Q: A tryptophan on one of the target's strands sits among side chains from two loops of a nanobody binder. The target is a peptidase A2 domain-containing protein from the Terrabacteria group.

Target sequence: MGTFYWPLEVSSPDGSRWETVSALVDTGASHTVLPASMLRRLGVVPFRTVLYRIGDGRRVEREIGETKTRVNGLQATSIVVFGDEDIPPLLGAHTLQGILLVVDPVEERLVPTDALLL

Starting nanobody: QVQLQESGGGLVQPGGSLRLSCAASGRVSSKDLMSWFRQAPGKEREFVAVATGSGGRTFYADSVQGRFTVSRDDAKNTVYLQMNSLKPEDTAVYYCAILKAPYKSPSDQYWGQGTQVTVSA

Predicted complex (target, then binder):
């Protein structure tokens, strides 16, 4: 369920270079998805292939990597999916949870949430 | 292609106000994100504020919440940053950015050249 666009900053793994994109906020996506060319340009190296279920129920294999992400000025390391070039970047649940943000669906924005140790 | 020109920076005393403007040439849609970033000497560039598309939604970094107001005038292709109650720690080069939505390539992310804001007694 993608609802609105939001600024997402993505770094090179060493944190020396950052790119900013408009990302579609989508809590139905397990991991943030970025164009593979962007991730390779930033020097992100895939370390695993994961099978994802997509919206029509089919499954697709995608490479994943990890790098720093920043939303609302708050930073965390995220799993990032090497995605197709022609779909919008998706800001996924793992990134939001790592940064401790949740969706306010009424105001269409990302707001702080409590950290949980349960 | 979009080109951006910031203006309105300058020297101001603590507690003062400035209004930054960023005019865009080229096509900007209501879905595109218009945002402000800043970079102080020796520091990383940091997010300041964003005006999202439809509905005029805005969001601010904690350090400027309640003091800065971002707005956009889509008819003039211009984004503004009203900065009130300025503090010395607001001293930075301020950049406007237009983030095309959806993102398709690096050429869809546009950055201005920056305008200097200096807050000192």
């Amino acid at each position: 369920m993608g609802t609105f666009y939001w600024p997402l900053e993505v770094s090179s793994p060493d944190g020396s270079r950052w790119e900013t994109v408009s990302a579609l906020v989508d809590t139905g996506a397990s991991h943030t998805v970025l164009p593979a060319s962007m991730l390779r340009r930033l020097g992100v190296v895939p370390f695993r292939t994961v099978l994802y279920r997509i919206g029509d129920g089919r499954r697709v294999e995608r490479e994943i990597g990890e790098t720093k992400t920043r939303v609302n000025g708050l930073q965390a390391t995220s799993i990032v999916v090497f995605g197709d070039e022609d779909i919008p970047p998706l800001l996924g649940a793992h990134t939001l949870q790592g940064i401790l943000l949740v969706v306010d669906p009424v105001e269409e924005r990302l707001v702080p949430t409590d950290a949980l140790l349960l | 292609q979009v080109q951006l020109q910031e203006s309105g920076g300058g020297l101001v005393q603590p507690g003062g106000s400035l209004r930054l403007s960023c005019a865009a040439s080229g096509r900007v849609s209501s879905k595109d994100l218009m945002s402000w970033f800043r970079q102080a000497p020796g520091k990383e560039r940091e997010f300041v504020a964003v005006a999202t598309g439809s509905g005029g939604r805005t969001f601010y970094a904690d350090s400027v919440q309640g003091r800065f107001t971002v707005s956009r005038d889509d008819a003039k292709n211009t984004v503004y940053l009203q900065m009130n109650s300025l503090k010395p720690e607001d001293t930075a080069v301020y950049y406007c950015a237009i983030l095309k939505a959806p993102y398709k390539s690096p050429s869809d992310q546009y950055w201005g050249q920056g305008t200097q804001v200096t807050v000192s007694a």

How do they meet?

A: That tryptophan, target W6, touches binder L33 in CDR1 and T52 and F59 in CDR2, numbering each chain sequentially. Every structure and binding effect here is a computational judgment from a predicted interface, not a measurement.

Q: Binder R57 in CDR2 forms a salt bridge with target E107 and hydrogen-bonds to its backbone. With R57D, would the binder hold on more firmly?

A: No, it is predicted to hold far less firmly. No reliable pose emerges, but aspartate probably turns attraction to the glutamate into repulsion.

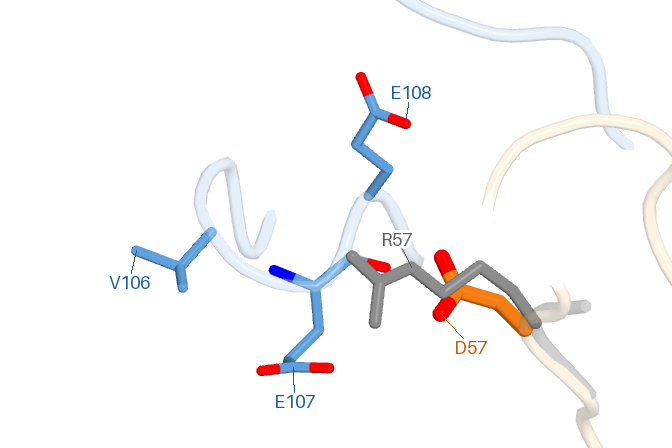
R57D is overlaid on the earlier pose near target V106, E107 and E108, with the old side chain gray, the new orange and target residues blue. Dashes in these pictures mark polar contacts in a single prediction; a bond that most other predictions lack is treated as absent in the text.

Q: Binder L99 in CDR3 rests against target P7 and T20. Would R57V/L99A, which also changes that arginine, make binding worse or better?

A: Far worse, in the prediction, with no settled pose. Losing the charge, the leucine's bulk or both could be responsible.

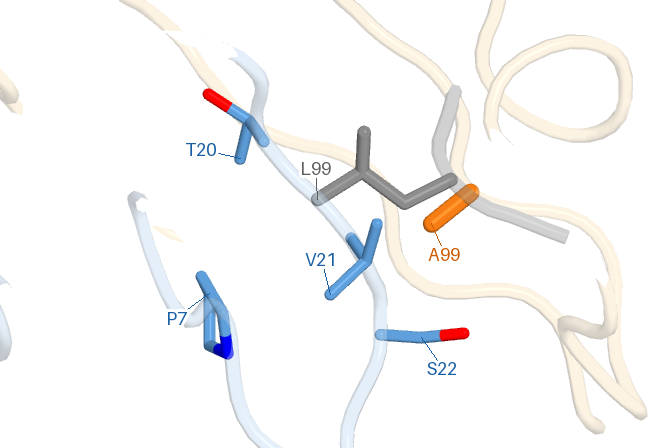
L99A is overlaid on the earlier pose near target P7, T20 and S22.

Q: In CDR3, binder A101 touches target Y5, and binder P102 touches target Y5 and P88. Is A101M/P102I an upgrade over the running best?

A: No, it's a predicted downgrade, and its placement is uncertain. Larger side chains may crowd this patch, or removing proline may loosen the loop.

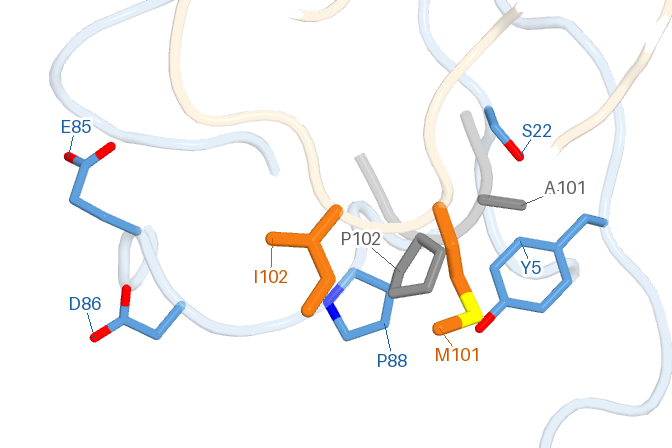
A101M/P102I is shown with target Y5, E85 and P88.

Q: Binder Y103 in CDR3 lies against target V21, P35 and P89 and hydrogen-bonds to target R41. How does Y103K change binding?

A: It sharply erodes predicted binding, leaving no dependable pose. Lysine probably covers this nonpolar patch poorly while bringing a positive charge near the target's arginine.

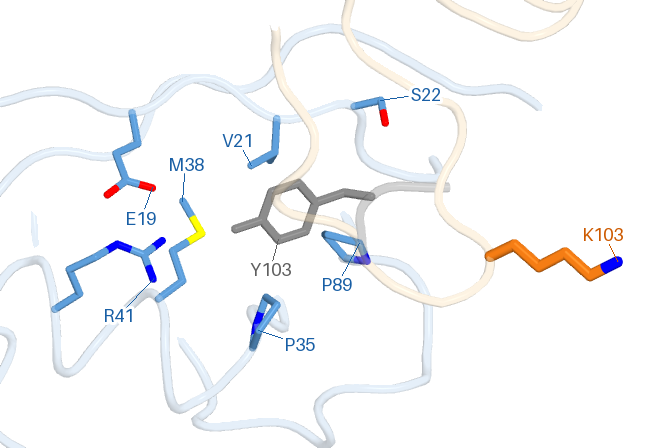
Y103K is overlaid on the earlier pose among target V21, P35, R41 and P89.

Q: Would R57L, replacing the binder's salt bridge partner for target E107, give a firmer hold?

A: No, the expected hold is far weaker, and the pose is unresolved. Leucine adds no negative charge, so simply losing arginine's polar interactions seems costly.

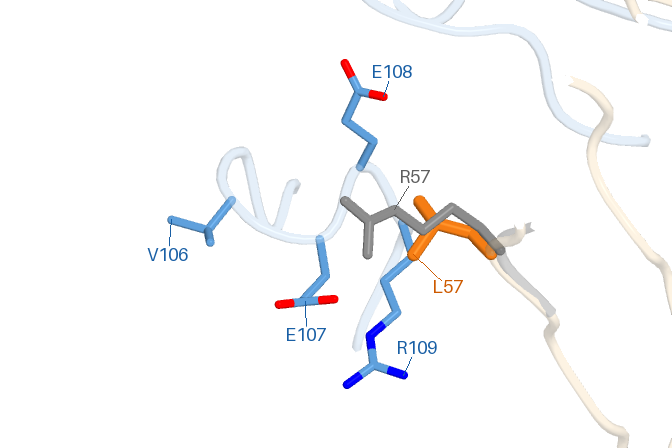
R57L is overlaid on the earlier pose beside target V106, E107 and E108.

Q: Binder F59 in CDR2 contacts target W6 and N72, while binder K104 in CDR3 has no consistent partner. Would F59T/K104V make binding worse or better?

A: Far better, by prediction, and this variant becomes the running best. Binder T59 keeps both contacts, and binder V104 just grazes target E85. Threonine may fit more easily beside the tryptophan, or valine may steady CDR3, but the contacts don't explain the gain or single out either mutation.

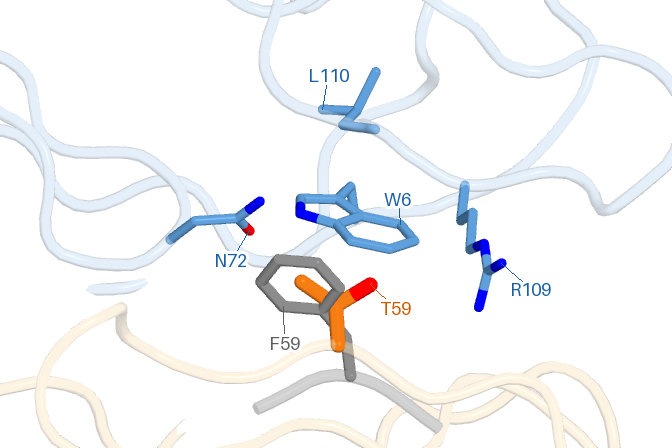
F59T is shown with target W6, N72, R109 and L110.

Q: Binder L99 still meets target P7 and T20. Binder Y103 touches target V21, P35 and P89, and now has a backbone hydrogen bond to target S22. Is L99T/Y103W an upgrade?

A: No, it's a large computed downgrade, without a trustworthy pose. Threonine may offer too little nonpolar surface, or tryptophan may be too broad.

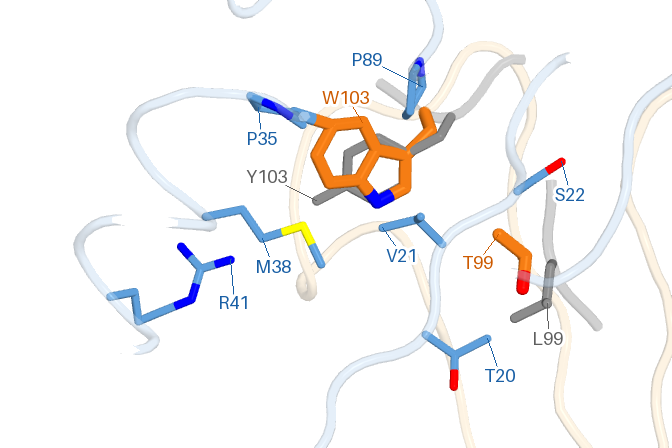
L99T/Y103W is shown with target T20, V21, P35 and P89.

Q: Binder T58 in CDR2 makes a backbone hydrogen bond to target R109. What does T58A do to binding?

A: It boosts predicted binding and joins the running best. Alanine keeps that bond, which needs no particular side chain, so the contacts leave the improvement unexplained.

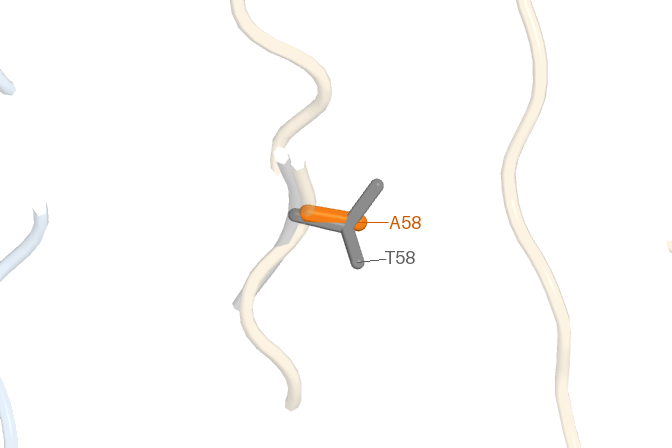
T58A is shown with no target residue near enough to draw.

Q: In CDR3, binder L99 leans on target P7 and T20, and binder P106 brushes target R41. Would L99I/P106D tighten the hold?

A: No, the modelled hold is far looser, with no clear pose. Aspartate might seem suited to a nearby arginine, but losing proline could alter the loop, and isoleucine's earlier branching could spoil the fit.

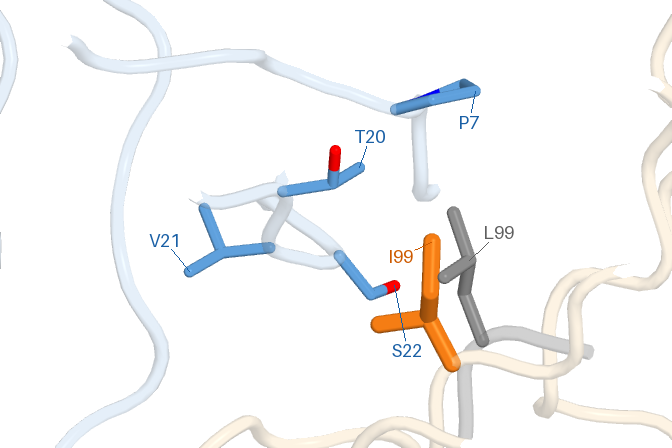
L99I is shown with target P7, T20, V21 and S22.

Q: Binder V50 in CDR2 sits against target W6 and P7. Would V50M make binding worse or better?

A: Much worse, according to the prediction, and the binder has no convincing placement. Methionine is also nonpolar, so its length is the likelier problem.

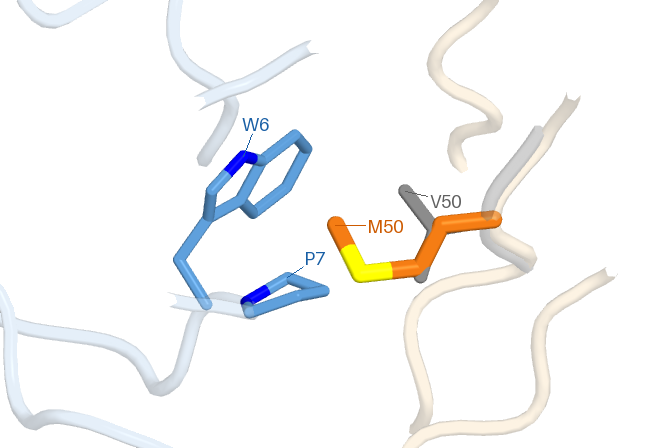
V50M is overlaid on the earlier pose beside target W6 and P7.

Q: Binder V50 and T59 both touch target W6, and the valine also reaches target P7. Is V50Y/T59Q an upgrade?

A: No, it's a steep predicted downgrade with an uncertain pose. Crowding at binder position 50 would agree with the methionine result, though glutamine may contribute.

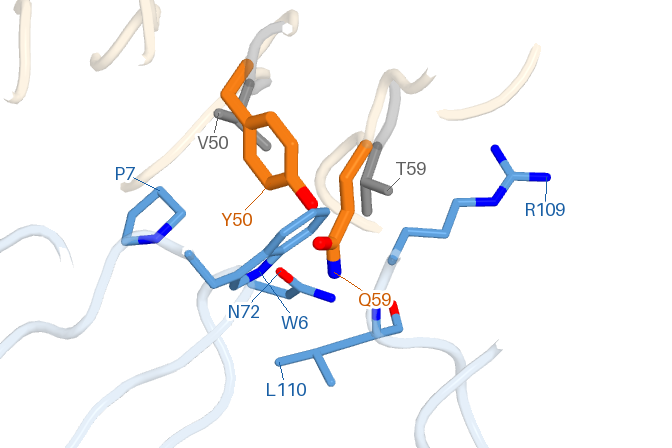
V50Y/T59Q is overlaid on the earlier pose near target W6, P7 and N72.

Q: Binder L33 in CDR1 nestles among target Y5, W6, P7 and S22. How does L33Y change binding?

A: It greatly erodes computed binding, and no pose is well supported. A space enclosed by those neighbours probably cannot take a rigid ring and its hydroxyl.

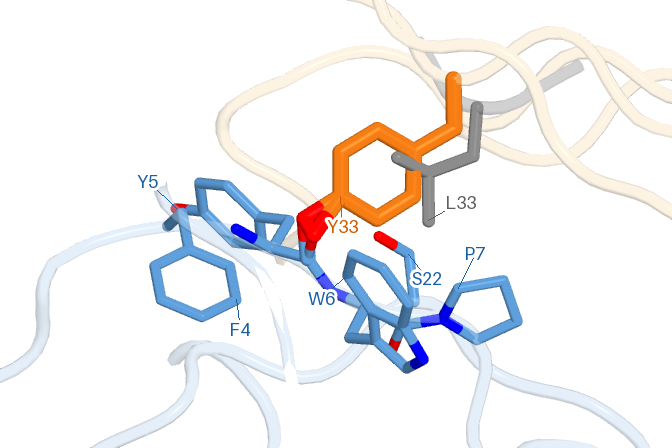
L33Y is shown with target Y5, W6, P7 and S22.

Q: Would L99F alone, where the binder's leucine meets target P7 and T20, give a firmer hold?

A: No, a far weaker one is predicted, with no reliable pose. This suggests that leucine's shape matters beyond its nonpolar character, consistent with the paired mutations at this position.

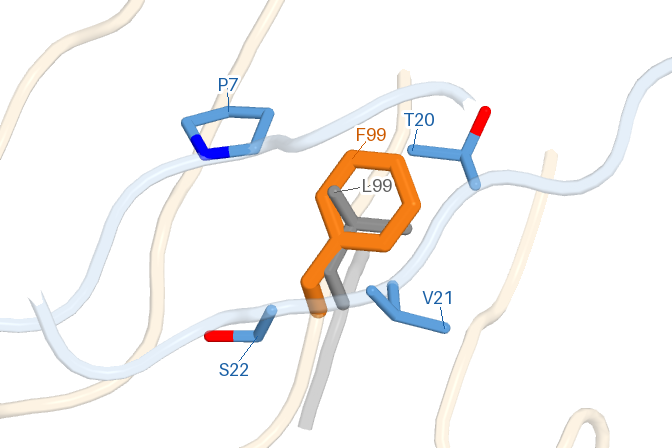
L99F is shown with target P7, T20, V21 and S22.

Q: In the running best, binder R57 lies against target E107, forms salt bridges with target E107 and E108, and hydrogen-bonds to the backbone of target V106 and E107. Would R57K be worse or better?

A: Neither: predicted binding is about the same, and arginine stays. Lysine keeps only the packing and salt bridge with target E107, while binder Q109 gains a hydrogen bond to the backbone of target T20. Given the other replacements here, positive charge appears to matter most.

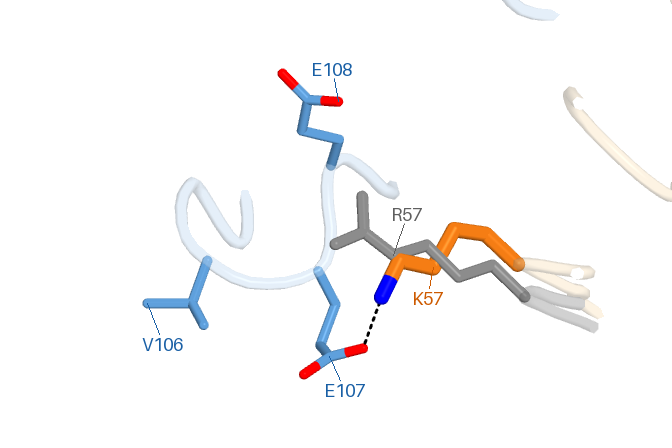
R57K is shown with target V106, E107 and E108.

Q: Binder Q109 in CDR3 only skims target T20, V21 and S22 in the running best. Is Q109T an upgrade?

A: Yes, it's a predicted upgrade and is carried forward. Binder T109 hydrogen-bonds to the backbone of target T20. Binder F37 gains contact with target T20, and binder L99 with target S22, although binder Y103 loses its backbone bond to that serine. The shorter polar side chain may let this strand settle closer.

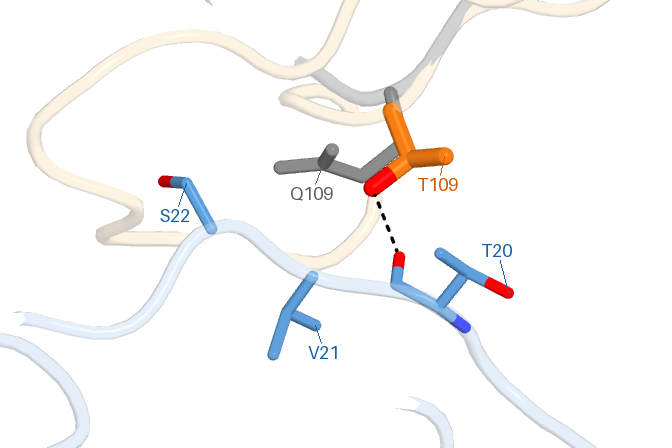
Q109T is shown with target T20, V21 and S22.

Q: Binder L33 still touches target Y5, W6, P7 and S22. What does L33Y do in this updated running best?

A: It again severely erodes predicted binding, leaving the pose unresolved. The space presumably remains too tight for tyrosine.

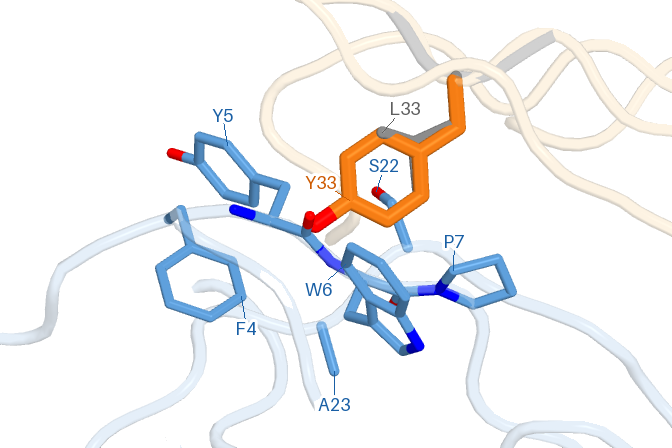
L33Y is overlaid on the earlier pose among target Y5, W6, P7 and S22.

Q: Which design is best overall?

A: The one carrying T58A/F59T/K104V/Q109T, which is predicted to bind far better than the start and has a confidently modelled interface.

Final sequence: QVQLQESGGGLVQPGGSLRLSCAASGRVSSKDLMSWFRQAPGKEREFVAVATGSGGRATYADSVQGRFTVSRDDAKNTVYLQMNSLKPEDTAVYYCAILKAPYVSPSDTYWGQGTQVTVSA

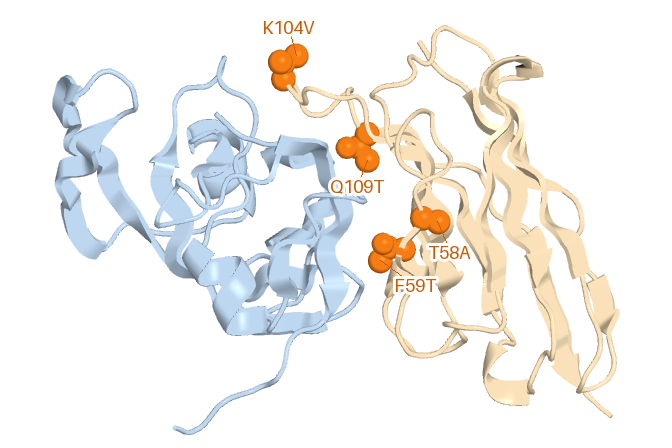
The whole final complex shows the target pale blue, the binder pale orange and the side chains changed from the start as orange spheres.

Q: What does this target want from a binder?

A: The predictions favor closely fitted aliphatic side chains around target W6, P7, T20 and S22: leucine at binder positions 33 and 99, and valine at 50. They favor a positive charge at binder 57, arginine or lysine, facing target E107, and tyrosine at binder 103 against target V21 and P89. Binder A101 and P102 seem worth keeping beside target Y5.

They also prefer alanine at binder 58, threonine at binder 109 to reach the backbone of target T20, and binder T59 with V104, supported only as a pair. They disfavor extra bulk at binder 33, 50 and 99, acidic or nonpolar replacements at binder 57, and lysine in place of the binder's Y103 ring.